# Designing a nanobody against a DUF4160 domain

A tyrosine on a beta strand sits amid the site considered here, with charged side chains and loops around it. It belongs to the target, a DUF4160 domain-containing protein from Candidatus Methanomethylicaceae.

Target sequence: MPILYARFFLNGGDLYSKAKEVASSLNYAVASEDPGKGYIHLHKKDSGRTAHLHLYIGSGKDRGIAVEVRPGDEGLYMDYARQFIDGLKKAVG

Starting nanobody: QVQLQESGGGLVQAGGSLRLSCAASGSIRYIYYVGWYRQAPGKQRELVAHSDIGGTTYYADSVKGRFTISRDNAKNTVYLQMNSLKPEDTAVYYCNALIEGGDGDVRFYWGQGTQVTVSS

Predicted structure:
Amino acid sequence: MPILYARFFLNGGDLYSKAKEVASSLNYAVASEDPGKGYIHLHKKDSGRTAHLHLYIGSGKDRGIAVEVRPGDEGLYMDYARQFIDGLKKAVG
Amino acid sequence: QVQLQESGGGLVQAGGSLRLSCAASGSIRYIYYVGWYRQAPGKQRELVAHSDIGGTTYYADSVKGRFTISRDNAKNTVYLQMNSLKPEDTAVYYCNALIEGGDGDVRFYWGQGTQVTVSS
């Protein structure tokens, strides 16, 4: 399964905004997004290829996020999803 | 509490069609992701098709052009239209969904599975 899930408890702000900050710090560009539904499609070039992440961000107090690697890319880019989650852990504290 | 229930499986001759349904019930705010997986005896479970809330779809090469995933958000139901069925499509089909409940909690849910048997 090419999806990682994590939960975060924030003392203010929102997980959507934090995810965009982390995306910028990791040099992802936003291909498309729907903030009202908590959806972001990220991509970045790496070594002549393009990594794709899809973020699904909950609105509840237990601010959950799922990070999906494009199916078929798992062998190349699953670590990118892990790196994204780790970046969120650092940014949230 | 959210639950998923598959239906529409059965016995069909090769070349035939089936439409699987995955109905989500309970307090549902968003269905972010729905995937159809299948598992044949002695094989690992494989992703067959998926659709996400952003409109992205994926199909495994073995089913591309024959299977179509679709959503009816008003009914909280996801469909898998399976055309030109082959004996190698025989498996238990599971729906898997990432759902935000009415409490804002985001979780994965699995259905119990529905058997599809394609006779030659």

All structures and binding effects are predicted from computer models of the interface, not measured. Residues are numbered sequentially along each chain, without an antibody numbering scheme. Each round makes substitutions in the template, the best nanobody so far, and compares the result with it.

## The rim and the CDR3 loop

Round 1 changes Tyr30 to Ala in CDR1 and Tyr58 to Asp in CDR2. The variant's predicted hold on the target is looser. In the template, Tyr30 hydrogen-bonds to the target's Gly36 backbone and lies against Lys37, while Tyr58 rests on the target's Pro71. The variant cannot be placed reliably, and losing either ring could be responsible.

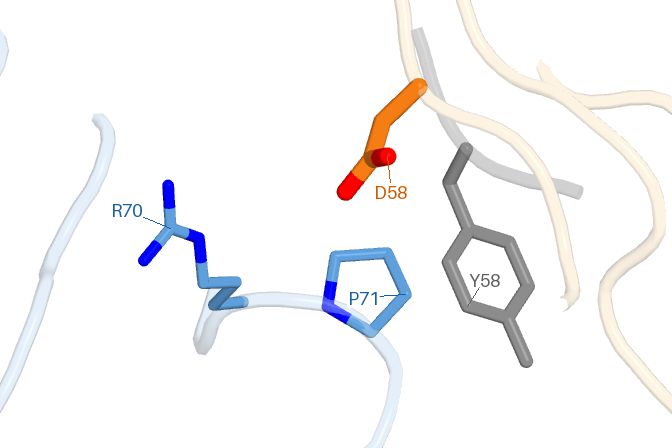
Tyr58 to Asp beside target Arg70 and Pro71, with the old side chain gray, the new one orange and target residues blue. The close-ups each come from a single predicted structure, whose polar contacts are dashed; the description keeps to bonds found in a majority of the models.

Round 2 changes Gly104 to Gln in CDR3, which looks like a downgrade in silico. The glycine only grazes the target's Gly58 and Ser59, yet replacing it leaves the binding pose uncertain. The loop may need glycine's small size or backbone freedom.

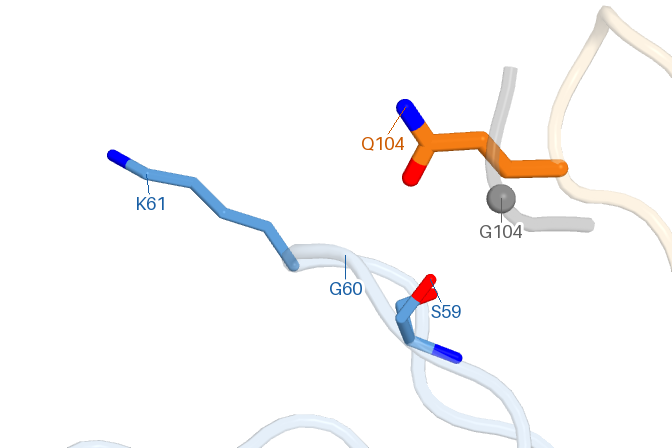
Gly104 to Gln near target Ser59, Gly60 and Lys61.

Round 3 changes Glu100 to Arg in CDR3, and the modeled complex suggests much tighter binding. Like glutamate, arginine hydrogen-bonds to the target's Ser59, but its long, donor-rich side chain also reaches the Ile57 backbone. Binder Gly104 and Asp105 gain hydrogen bonds to the backbone of target Ser59 and Gly64, respectively, while CDR1 gives up some of its own. A better-seated CDR3 apparently outweighs that loss. Arg100 enters the template.

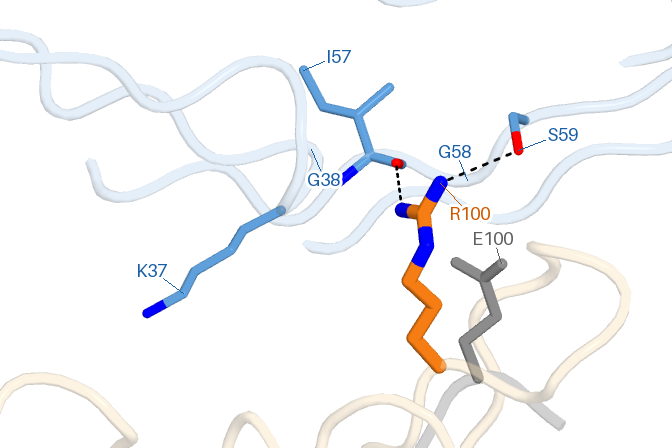
Glu100 to Arg beside target Lys37, Ile57 and Ser59.

## The strand face and its charges

Round 4 combines Tyr33 to Ala, Asp52 to Glu, Val106 to Ile and Arg107 to Asp. The set is predicted to be strongly unfavorable to binding. In the template, Tyr33 touches the target's Ile3, Asp52 sits near the like-charged Glu68, Val106 makes a backbone hydrogen bond to Tyr5, and Arg107 lies near Arg7. Reversing that last charge seems sensible, but no dependable pose emerges and the effects cannot be separated.

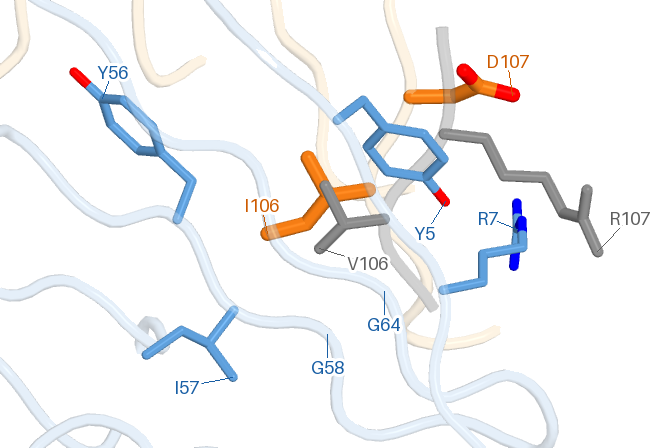
Val106 to Ile and Arg107 to Asp near target Tyr5, Arg7 and Tyr56.

Round 5 changes Arg100 to His and Asp105 to Ser, with a very harmful computed effect on binding. The shorter histidine loses the hydrogen bonds to target Ile57 and Ser59. Serine gives up the salt bridge to target Arg7 and the bond to the Gly64 backbone. Both losses probably weaken the anchoring of CDR3.

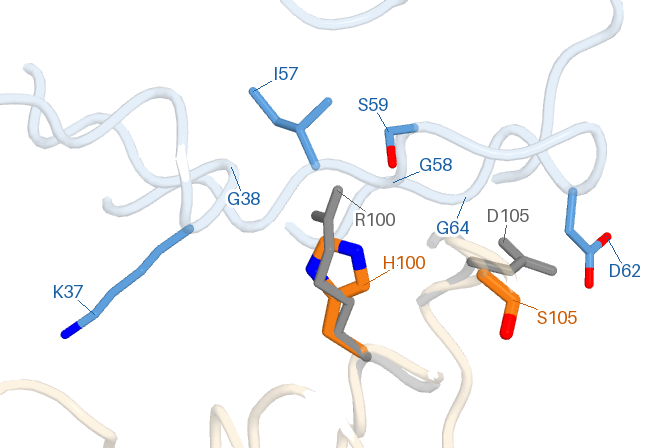
Arg100 to His and Asp105 to Ser near target Ile57, Ser59 and Gly64.

Round 6 changes Tyr33 to Phe and Phe108 to Tyr. The modeled grip is weaker than the template's. Phe33 extends its packing from the target's Ile3 to Tyr56 and Glu68, and Tyr108 still covers Met1, Ile3 and Tyr5. The binder's Arg100 loses its bond to Ser59, but the contacts offer no clear explanation.

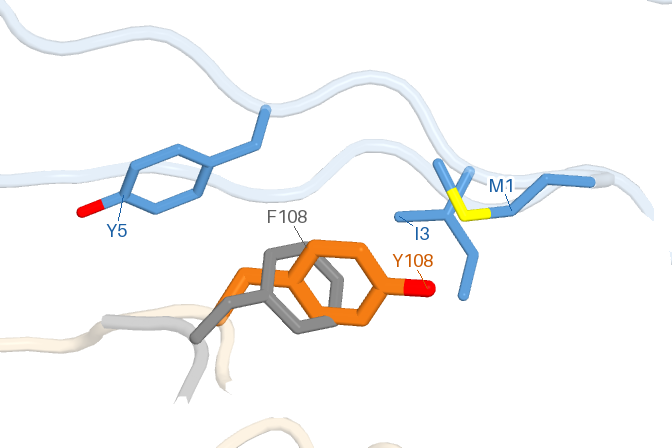
Phe108 to Tyr against target Met1, Ile3 and Tyr5.

Round 7 changes Tyr30 to Phe and Leu98 to Val, an upgrade in silico. Phe30 stays against the target's Lys37. Val98, in CDR3, keeps target Tyr56 and Ala66 and trades Tyr5 for Ile3, while binder Val106 gains packing against Tyr56 and Ile57. The smaller valine may let the loop settle closer, though neither substitution is tested alone. Both join the template.

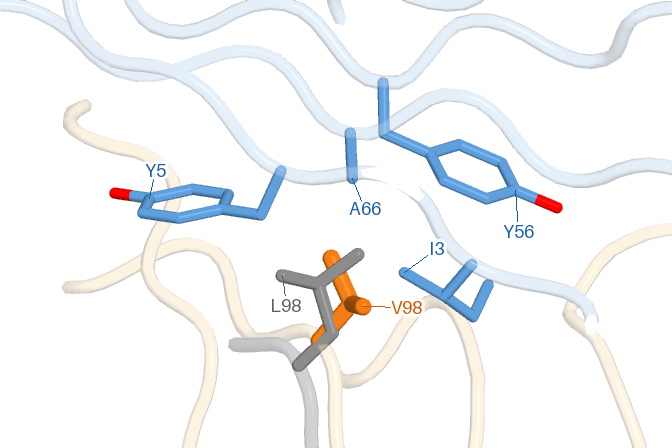
Leu98 to Val among target Ile3, Tyr5, Tyr56 and Ala66.

Round 8 changes Tyr32 to Phe in CDR1 and Asp105 to Gly. The model suggests that binding loosens greatly. Phe32 still packs against the target's Lys37 and Tyr56 but lacks the hydroxyl to bond with the Lys37 backbone. Gly105 loses the links to target Arg7, Arg63 and Gly64. A new salt bridge from binder Arg107 to target Asp62 does not appear to compensate.

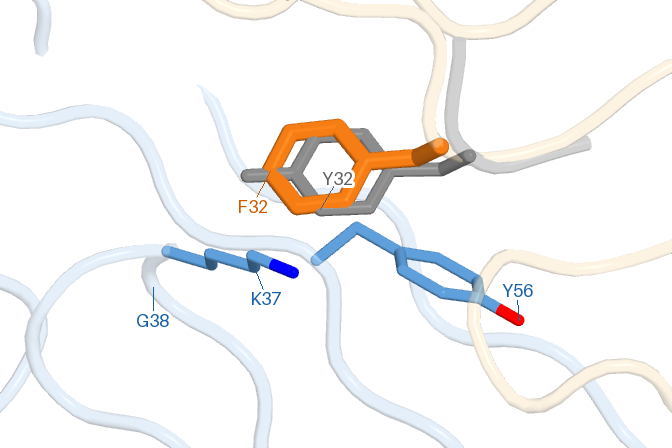
Tyr32 to Phe beside target Lys37, Gly38 and Tyr56.

## CDR2 and the target's N-terminus

Round 9 changes His50 to Arg in CDR2 and Phe108 to Thr. The pair seems unfavorable to binding in the model. Arg50 keeps histidine's contact with the target's Pro71 and adds a salt bridge to Glu68. Thr108, however, retains only target Tyr5, releasing Met1 and Ile3. The lost hydrophobic cover may cost more than the salt bridge supplies.

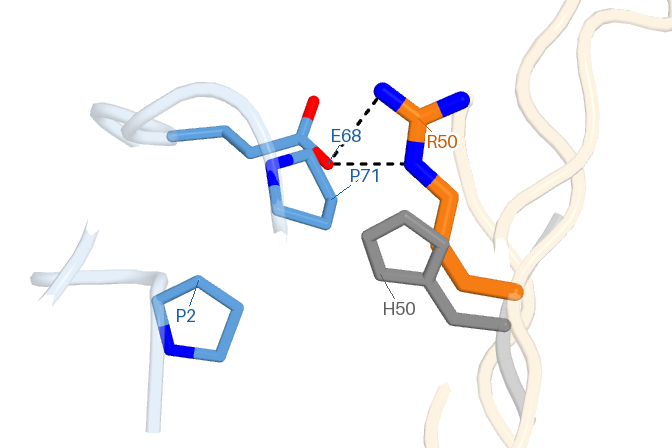
His50 to Arg near target Pro2, Glu68 and Pro71.

Round 10 changes Thr56 to Asn in CDR2, which is predicted to be inconsequential for binding. Threonine has no lasting contact, and asparagine merely brushes the target's His54, as expected of a peripheral position. The template keeps threonine.

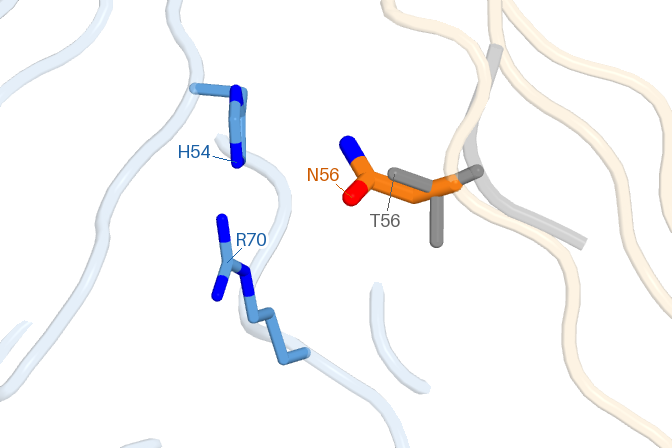
Thr56 to Asn near target His54 and Arg70.

Round 11 changes Phe30 to Arg and Phe108 to Tyr. The predicted hold is far looser. Arg30 still lies against the target's Lys37 but brings a positive charge beside it, making repulsion a plausible cause. Tyr108 keeps its partners on the target, yet it also featured in the loss of round 6 and may share the blame.

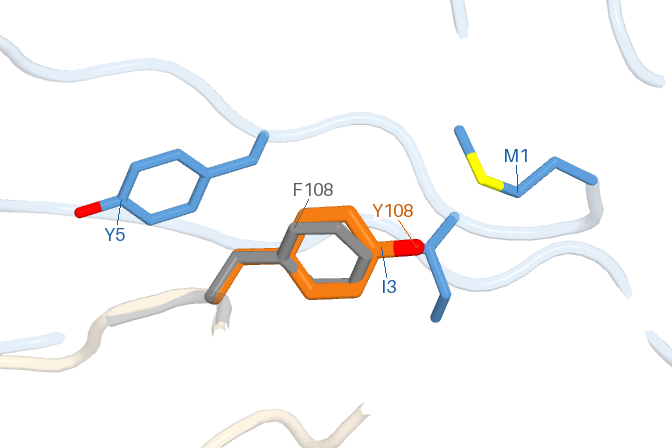
Phe108 to Tyr beside target Met1, Ile3 and Tyr5.

## CDR3 along the strands

Round 12 changes Arg107 to Gly, and the computed binding is essentially level. Glycine removes the like charge near the target's Arg7 and only skims Tyr5. Neither the arginine nor its apparent repulsion seems to matter much, and the template is unchanged.

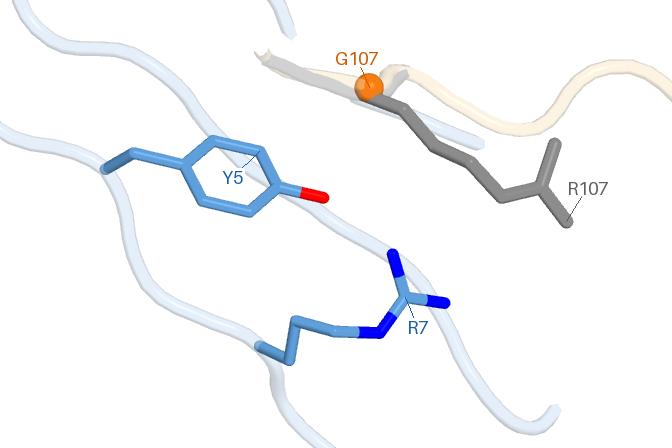
Arg107 to Gly near target Tyr5 and Arg7.

Round 13 changes Asp105 to Phe. The modeled complex points to much weaker binding. The ring meets the target's Asp62 but forfeits the Arg7 salt bridge, the Arg63 packing and the Gly64 hydrogen bond. This single substitution supports what rounds 5 and 8 could only suggest: a carboxylate suits this position.

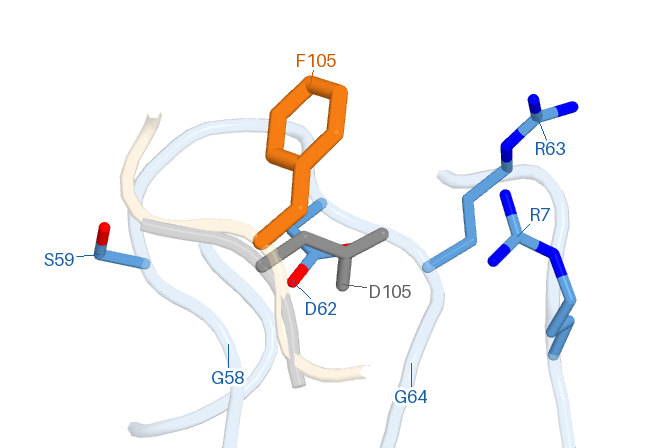
Asp105 to Phe near target Arg7, Asp62, Arg63 and Gly64.

Round 14 changes Tyr58 to Phe and Val106 to Gln, which appears highly unfavorable to modeled binding. In the template, Tyr58 rests on the target's Pro71 and Val106 nestles against Tyr56, Ile57 and Gly58. A longer, polar glutamine may fit that spot poorly, but the variant has no reliable pose with which to check.

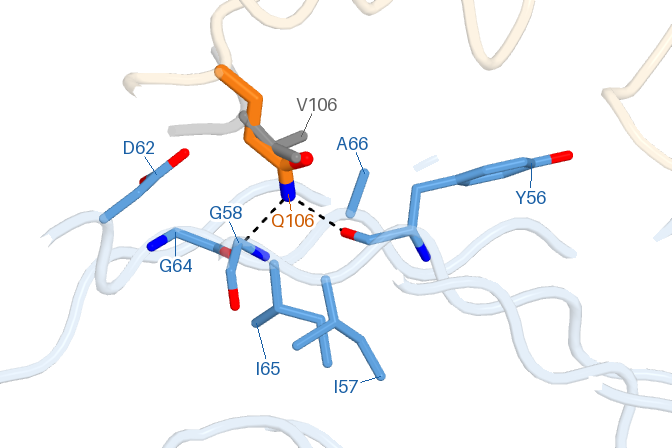
Val106 to Gln near target Tyr56, Ile57 and Gly58.

## CDR1 and its neighbors

Round 15 changes Tyr32 to Trp, and the calculated effect on binding is very harmful. Tryptophan keeps the packing on the target's Lys37 and Tyr56 and reaches Tyr39, but loses the hydrogen bond to the Lys37 backbone. Phenylalanine lost the same bond in round 8, so the hydroxyl probably matters more than extra ring area.

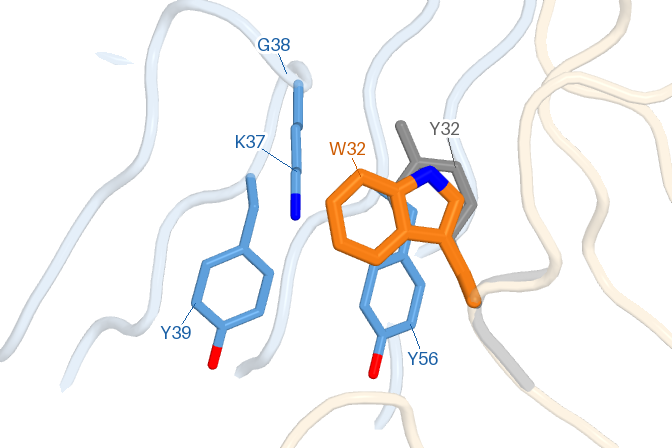
Tyr32 to Trp among target Lys37, Tyr39 and Tyr56.

Round 16 changes Phe30 to Leu and Gly101 to Leu. The predicted hold is firmer. Leu30 lies against the target's Lys37 as phenylalanine did, and position 101 in CDR3 makes no steady contact before or after. Binder Gly104 even loses a hydrogen bond to target Ser59, so the contacts leave the gain unexplained. Both leucines enter the template.

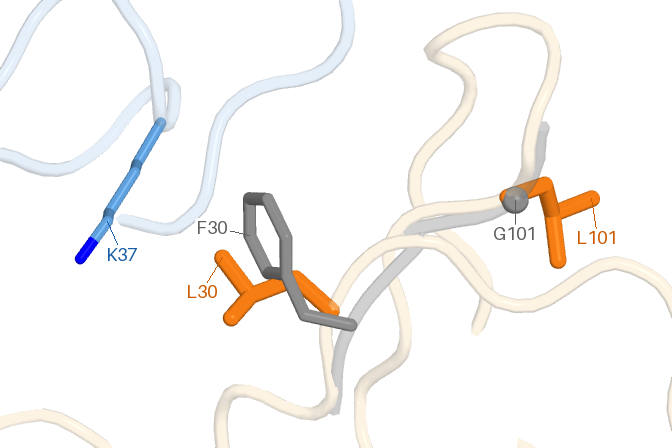
Phe30 to Leu and Gly101 to Leu, shown with target Lys37.

Round 17 combines Tyr33 to Val, Val34 to Ala, Gly54 to Leu and Arg107 to Gly. In silico, this is an upgrade. Val33 gives up the target's Pro2, Ile3 and Glu68 and packs against Tyr56 instead. Position 34 remains without a steady contact, position 54 still grazes target Tyr39, and Gly107 removes the charge near Arg7, a change that was neutral alone. Repacking at 33 may help, but its share is unknown. All four are kept.

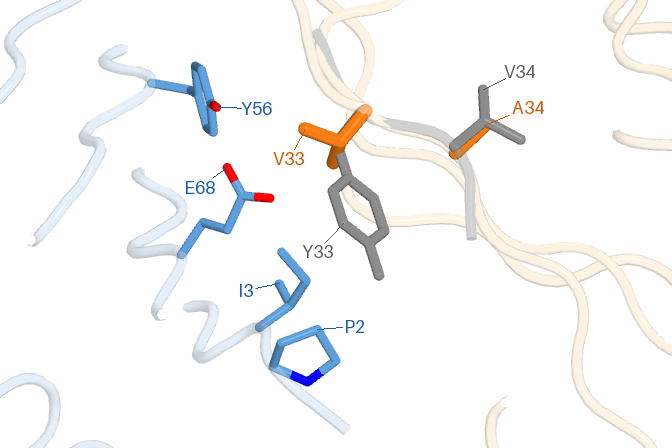
Tyr33 to Val and Val34 to Ala near target Pro2, Ile3, Tyr56 and Glu68.

## What the target asks of a binder

The round 17 design is the best overall, with a confidently modeled interface and predicted binding far stronger than at the start. It carries Leu30, Val33, Ala34, Leu54, Val98, Arg100, Leu101 and Gly107.

Final nanobody: QVQLQESGGGLVQAGGSLRLSCAASGSIRLIYVAGWYRQAPGKQRELVAHSDILGTTYYADSVKGRFTISRDNAKNTVYLQMNSLKPEDTAVYYCNAVIRLGDGDVGFYWGQGTQVTVSS

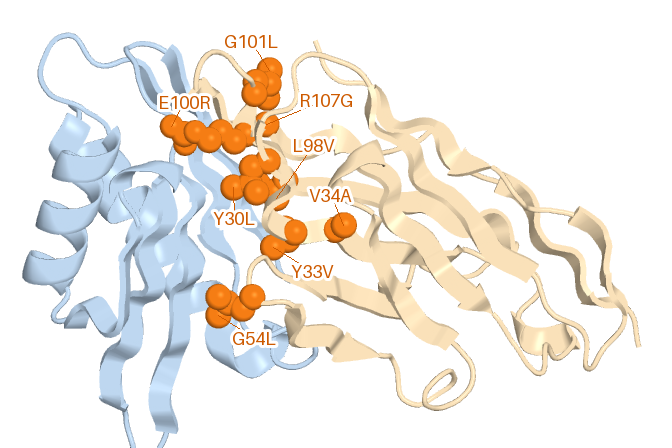
The final complex, with the target pale blue, the binder pale orange and side chains that differ from the start as orange spheres.

The predictions favor precise polar anchors on the binder. Arg100 bonds to the target's Ser59 and the Lys37 and Ile57 backbones, Asp105 pairs with Arg7, and Tyr32 offers its hydroxyl to the Lys37 backbone. Glycine at 104 probably helps CDR3 fit beside the target's Ser59.

Around these anchors they favor nonpolar packing, although the evidence comes from combined substitutions. Compact valines at 33, 98 and 106 surround the target's Tyr56, Phe108 covers Met1, Ile3 and Tyr5, and Leu30 lies along Lys37. Binder Tyr58 and His50 remain against target Pro71.

The models argue against replacing Tyr32, Gly104 or Asp105, and less directly against a positive charge at 30 or polar side chains at 106 and 108. Binder positions 56 and 107 tolerate the substitutions tried alone there, but show no predicted gain from them.